The target is a DUF7674 domain-containing protein from an unclassified Siphonobacter: MEDLQLDLWHLLKTHLPDFENDSCHLSAYRLTTQLLKLTRHYADTHDFIAVRHCFLVANDLLTEGSSSTQNAVCSVYVYGLENLLYTQSNSREVLLRLMPYALHEEYRRQITHSLP

The starting binder is a nanobody, numbered sequentially along its chain: QVQLVESGGGLVQAGGSLRLSCAVSGRTSRIRSVGWFRQAPGKEREFVAGINWRYGFTYVADSAKGRFTISRDNAKNSVYLQMDSLKPEDTALYYCAAARLPSLPGGINLKAVNYWGQGTQVTVSS

Folding the sequences together gives this model.
Amino acid sequence: MEDLQLDLWHLLKTHLPDFENDSCHLSAYRLTTQLLKLTRHYADTHDFIAVRHCFLVANDLLTEGSSSTQNAVCSVYVYGLENLLYTQSNSREVLLRLMPYALHEEYRRQITHSLP
Amino acid sequence: QVQLVESGGGLVQAGGSLRLSCAVSGRTSRIRSVGWFRQAPGKEREFVAGINWRYGFTYVADSAKGRFTISRDNAKNSVYLQMDSLKPEDTALYYCAAARLPSLPGGINLKAVNYWGQGTQVTVSS
Repeated sequence: MEDLQLDLWHLLKTHLPDFENDSCHLSAYRLTTQLLKLTRHYADTHDFIAVRHCFLVANDLLTEGSSSTQNAVCSVYVYGLENLLYTQSNSREVLLRLMPYALHEEYRRQITHSLP
Repeated sequence: QVQLVESGGGLVQAGGSLRLSCAVSGRTSRIRSVGWFRQAPGKEREFVAGINWRYGFTYVADSAKGRFTISRDNAKNSVYLQMDSLKPEDTALYYCAAARLPSLPGGINLKAVNYWGQGTQVTVSS
């Protein structure tokens, strides 16, 4: 049984204090939304080491998570990366190079050929 | 299923050095972070240093920066904490810790630790 949602909640709770008082239900979509929010914060403050760490978490969820967690990473996190990269035009190339392999490949899949 | 065995603790004079080791064994394929916490009598367990198991990124708590170095030996599945310029306030029980997710900035989160070692005592005398 994949237990990564609870592990992710523990990680996020200490970095997003306003999150700990939210909904009584953990969902992969809410958790990945908060991870993207945290990633955007670090990108906005130019803390690229911290962005790299957020990418590493997302990459592990994408490769090792349950089907619902993997779907949430694709549908929420990776889907939101293009807007994040667009708003970070001066750092776009750096941010792309910070992505681990699986995360980067899903990003490329979404931006290049999402049509059959 | 994952076992963490610490060694290398002991008694040392202030200004001295110690090297702690943590042997990581068992089903390690899901381990992503390994590091060290410490707990002095009457205090909360606190993060000291951590390393990303796959990529080797390291974190050192502010209290230990410039004095402690964490490293990994991939061949031996071991993590080391080199402690230099030791002070009496470094006296504590040192625990190896492992987590299934990579850490976020600030080091390994205490609540996200999945596996703990038994601890090794470090005592720094003046």

The site is mostly helical. The binder's CDR3 lies against target L8, L11, L38 and V57, with H15 and H53 alongside. CDR2 covers target L56, and binder arginines pair with target D7, D60 and E64. All structures and effects on binding here are computed, not measured.

The first mutant combines P102→H and N109→T in CDR3. The proline rests on target L56, V57 and D60, and the asparagine hydrogen-bonds to target T14. The model suggests that the pair leaves affinity much higher than before, and both swaps are kept. Binder H102 hydrogen-bonds to D60 through side chain and backbone, while T109 lies against target L11. Proline has no backbone NH to donate, so replacing it may help, though neither swap is tested alone.

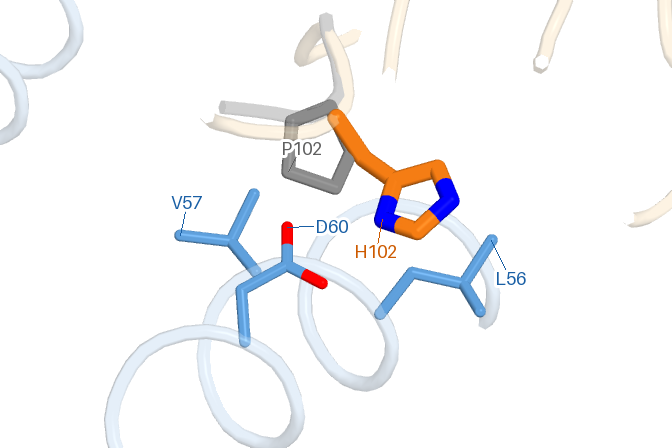
P102→H beside target L56, V57 and D60, with the old side chain gray, the new one orange and target residues blue. In every panel, a dashed line is a polar contact in that particular model; the text counts only contacts that most of the models share.

S103→L replaces a CDR3 serine that makes a backbone hydrogen bond with target H53. The swap severely compromises predicted affinity and is dropped. The leucine only grazes target L56, the binder shifts, and its R32 loses salt bridges to target D60 and E64. Serine may support a loop shape that leucine disturbs.

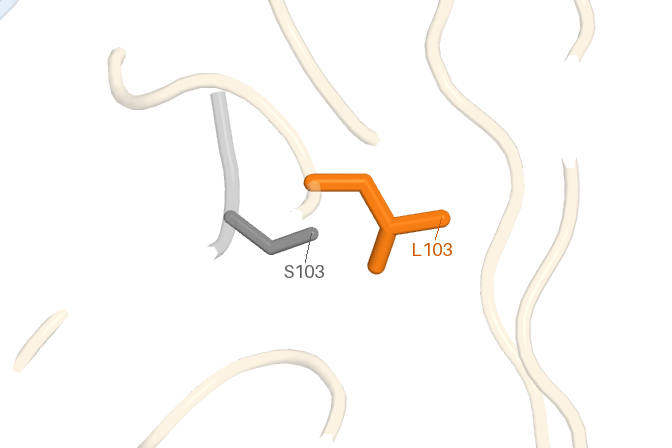
S103→L, with the old binder laid onto the new pose.

Next come P105→L and T109→D. Binder P105 sits against target Y42, A50 and H53 and makes a backbone hydrogen bond with H15, while T109 touches target L11. Set against the best design so far, this mutant is predicted to be a much weaker binder. The model cannot place it reliably. Losing the rigid proline or putting a charge beside L11 could each be responsible.

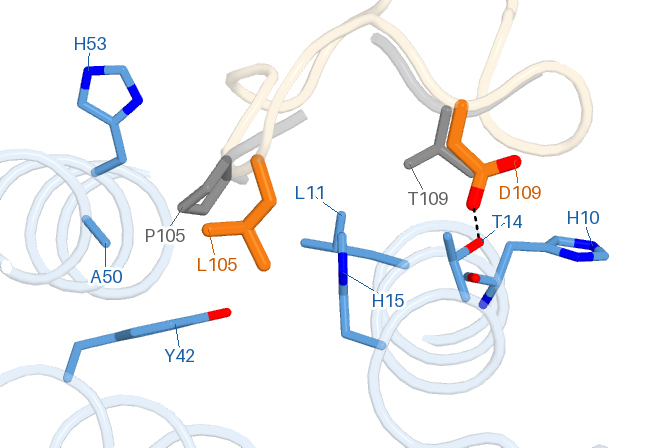
P105→L and T109→D, with target H10, L11, T14, H15, Y42, A50 and H53.

L104→I and P105→F change that proline together with its neighbor, a leucine nestled among target L11, H15, L38, C54 and V57. The pair lowers predicted affinity sharply, and no dependable pose emerges. Both new residues are hydrophobic, which suggests that shape matters here as well as a nonpolar surface.

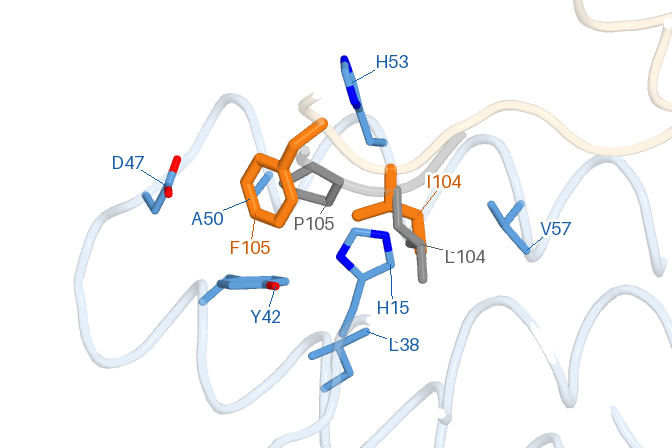
L104→I and P105→F, with target H15, L38, Y42, A50, H53 and V57.

F57→L and T109→F alter a CDR2 ring lying on target R52 and L56 and the threonine on target L11. The computed effect is strongly affinity-reducing. Binder L57 touches target H53 instead, and F109 meets target H10 and T14. Both positions give up contact with a leucine, and either loss might be the costly one.

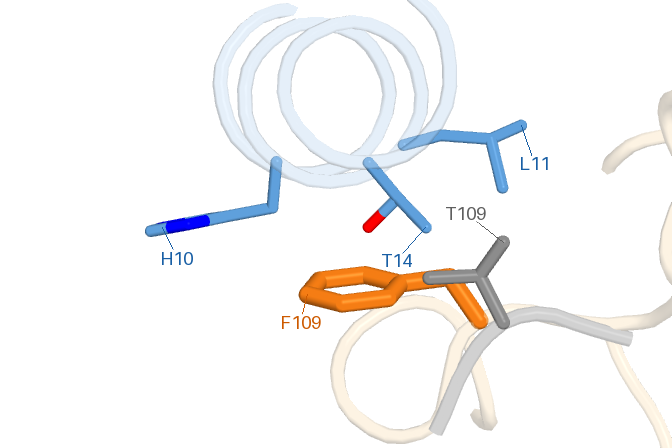
T109→F near target H10, L11 and T14.

S103→T and P105→I replace the serine bonded to target H53 and the proline against target Y42 and A50. This mutant is expected to bind far more weakly than the best design so far. The pose shifts: binder T103 now bonds to target D60, I105 lies on target L11 and H15, and binder R30 and R100 each lose a salt bridge. The new contacts apparently cannot make up for the original seating of the loop.

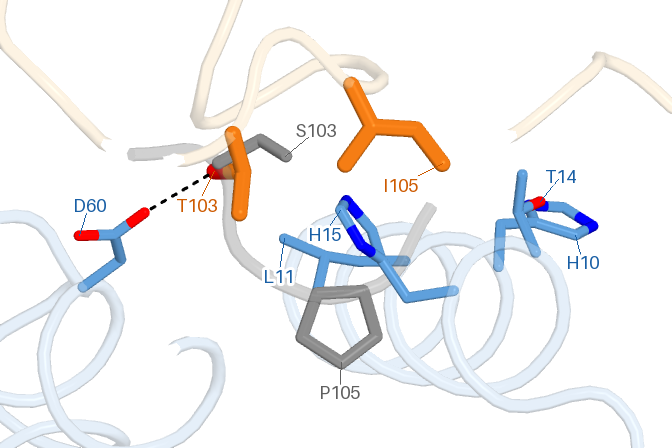
P105→I and S103→T with target L11, H15 and D60, the old binder laid onto the new pose.

H102→S exchanges the histidine that touches target L56 and hydrogen-bonds to target D60. The model suggests that this leaves affinity higher than before, and the mutant becomes the best design so far. Serine keeps both bonds to D60 and the contact with L56, and binder L101 now reaches target L61. A small hydroxyl probably satisfies the carboxylate while letting the neighboring leucine settle closer.

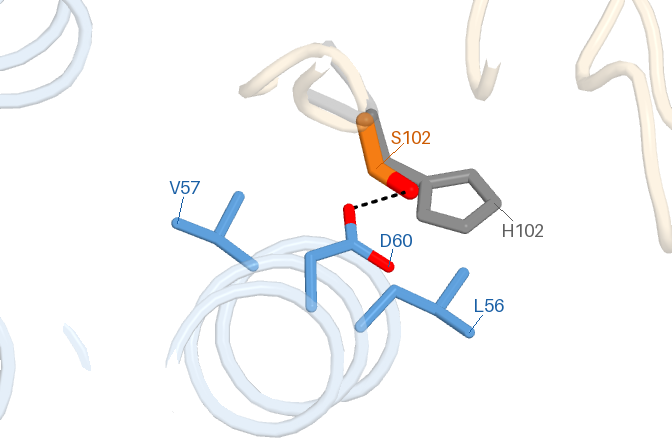
H102→S beside target L56, V57 and D60.

N52→S shortens a CDR2 residue that only brushes target L56. The swap spares predicted affinity but gains nothing, so it is not kept. Serine makes no consistent contact with the target, and the asparagine's slight touch seems dispensable.

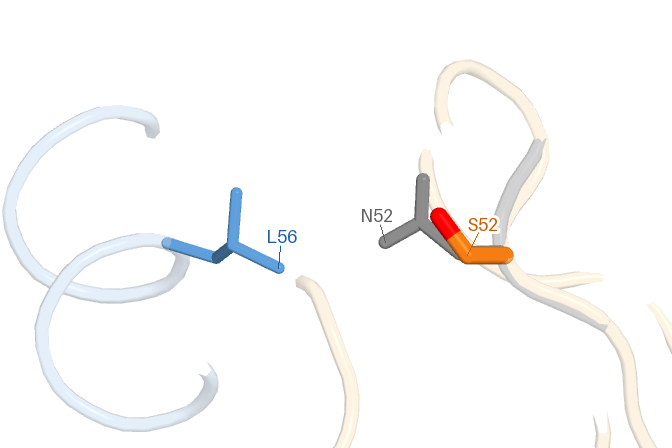
N52→S near target L56.

S103→L is now paired with K111→D. The serine bonds to target H53, and the CDR3 lysine lies against target H10. Set against the best design so far, the mutant is a much weaker binder in the model. Binder D111 retains H10 and adds a salt bridge to target K13, but L103 merely grazes H53, and binder L104 loses target L38. Since S103→L is already damaging alone, it could account for the loss, leaving the salt bridge's value unknown.

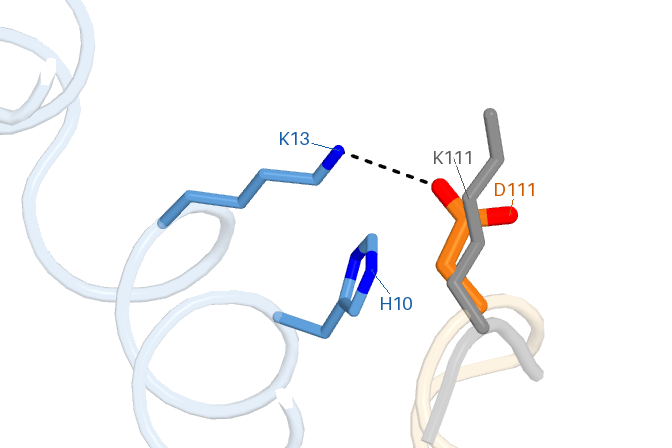
K111→D with target H10 and K13.

K111→L changes the same lysine on target H10, this time alone. It keeps predicted affinity about unchanged and is not adopted. Leucine still touches H10, although binder R100 loses its salt bridge to target E2. The lysine's hydrocarbon stem may be all that this contact needs.

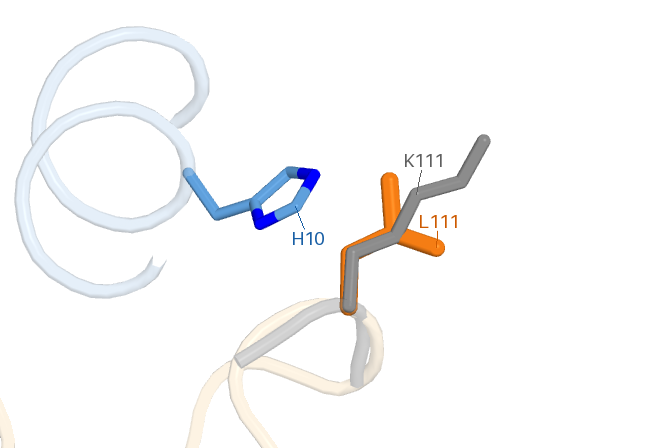
K111→L against target H10.

N114→D converts a CDR3 amide that hydrogen-bonds to target D7 into a carboxylate. The modelled effect is heavily affinity-reducing, and the binder's placement becomes uncertain. The likely reason is that aspartate, though nearly identical in shape, lacks the amide's hydrogen-bond donor and sets one negative charge against another.

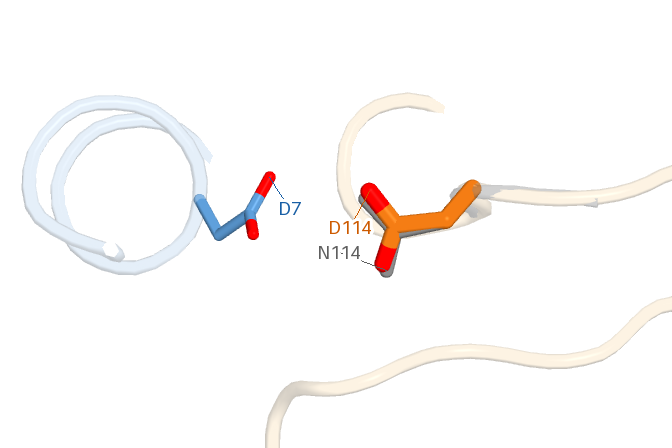
N114→D near target D7, with the mutant laid onto the earlier design's pose.

Y55→Q replaces a CDR2 tyrosine resting on target L56. The mutant and the best design so far are predicted to bind about equally, so tyrosine stays. Glutamine also rests on L56, suggesting that this contact does not require an aromatic ring.

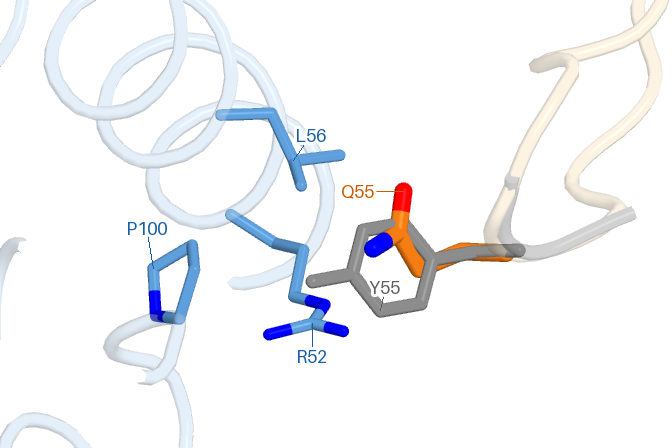
Y55→Q with target R52, L56 and P100.

R54→H and S103→D change a CDR2 arginine in faint contact with target N59 and the serine bonded to target H53. The model suggests that they leave affinity far lower than before, and it offers no trustworthy pose. Earlier results make position 103 the likelier cause, but the two effects cannot be separated.

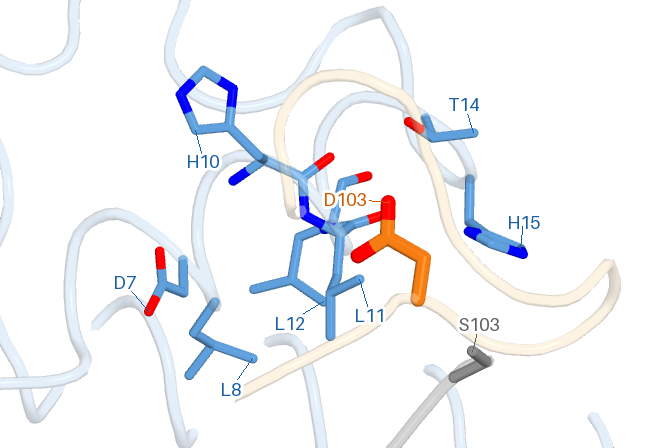
S103→D with target D7, L8, L11 and H15, the mutant laid onto the earlier design's pose.

S103→V puts a small branched side chain in place of the serine bonded to target H53. The swap badly compromises predicted affinity. Valine scarcely meets H53, binder L104 loses target L38, and binder R100 loses target L4 and its salt bridge to E2. The damage spreads along CDR3, as would be expected if serine helps set the loop's shape.

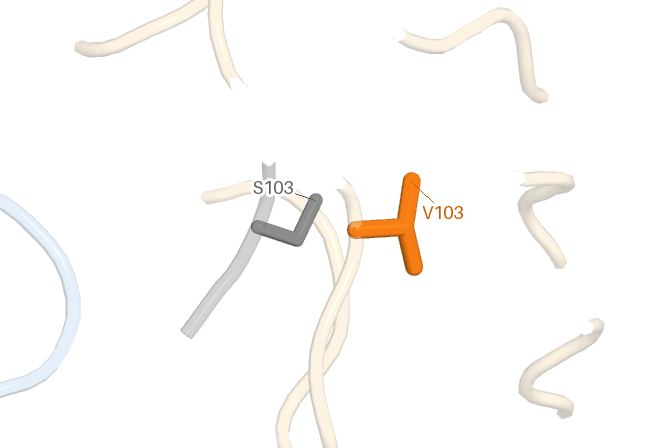
S103→V, with the old binder laid onto the new pose.

Y55→P and S103→A replace the tyrosine on target L56 and the serine bonded to target H53. Against the best design so far, this mutant is computed to be a far weaker binder. Binder P55 touches target R52 instead, A103 has no lasting contact, and L104 again loses target L38. Even alanine fails to preserve the bond, hinting that the serine's hydroxyl matters beyond its small size, although the proline may share the blame.

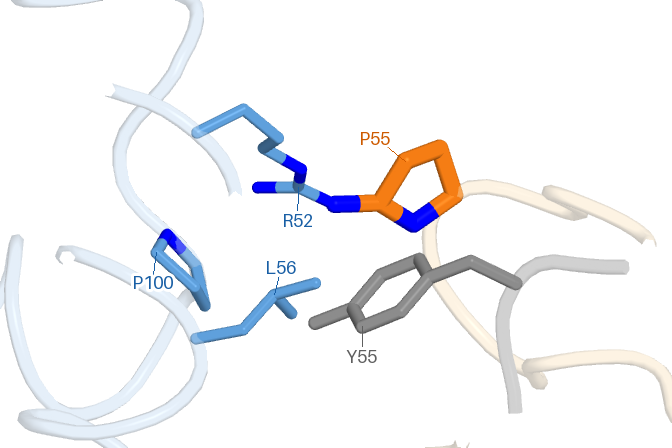
Y55→P with target R52, L56 and P100.

The best design overall carries P102→S and N109→T, has a confidently modelled interface, and is predicted to bind much more tightly than the start: QVQLVESGGGLVQAGGSLRLSCAVSGRTSRIRSVGWFRQAPGKEREFVAGINWRYGFTYVADSAKGRFTISRDNAKNSVYLQMDSLKPEDTALYYCAAARLSSLPGGITLKAVNYWGQGTQVTVSS

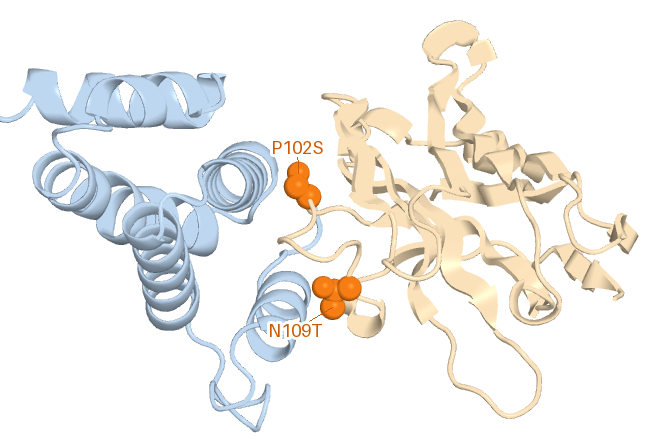
The final complex, with the target pale blue, the binder pale orange and side chains that differ from the start as orange spheres.

On this target, the predictions favor a CDR3 that combines a nonpolar core with precise polar contacts. Binder L101 and L104 cover the patch around target L8, L11, L38 and V57, and P105 fits against Y42 and A50. Position 102 does best with a small hydrogen-bond donor facing target D60. Serine is favored at 103 and asparagine at 114, opposite target H53 and D7. Binder R32 and R100 complement the target's acidic residues, though neither is varied. Binder T109 on L11 and F57 on L56 are worth retaining, with the caveat that they change only in pairs.

There is modest freedom at binder positions 52, 55 and 111, which accept serine, glutamine and leucine respectively. The predictions argue against a negative charge facing target D7 and against replacing binder S103 or P105, although the proline is never swapped alone.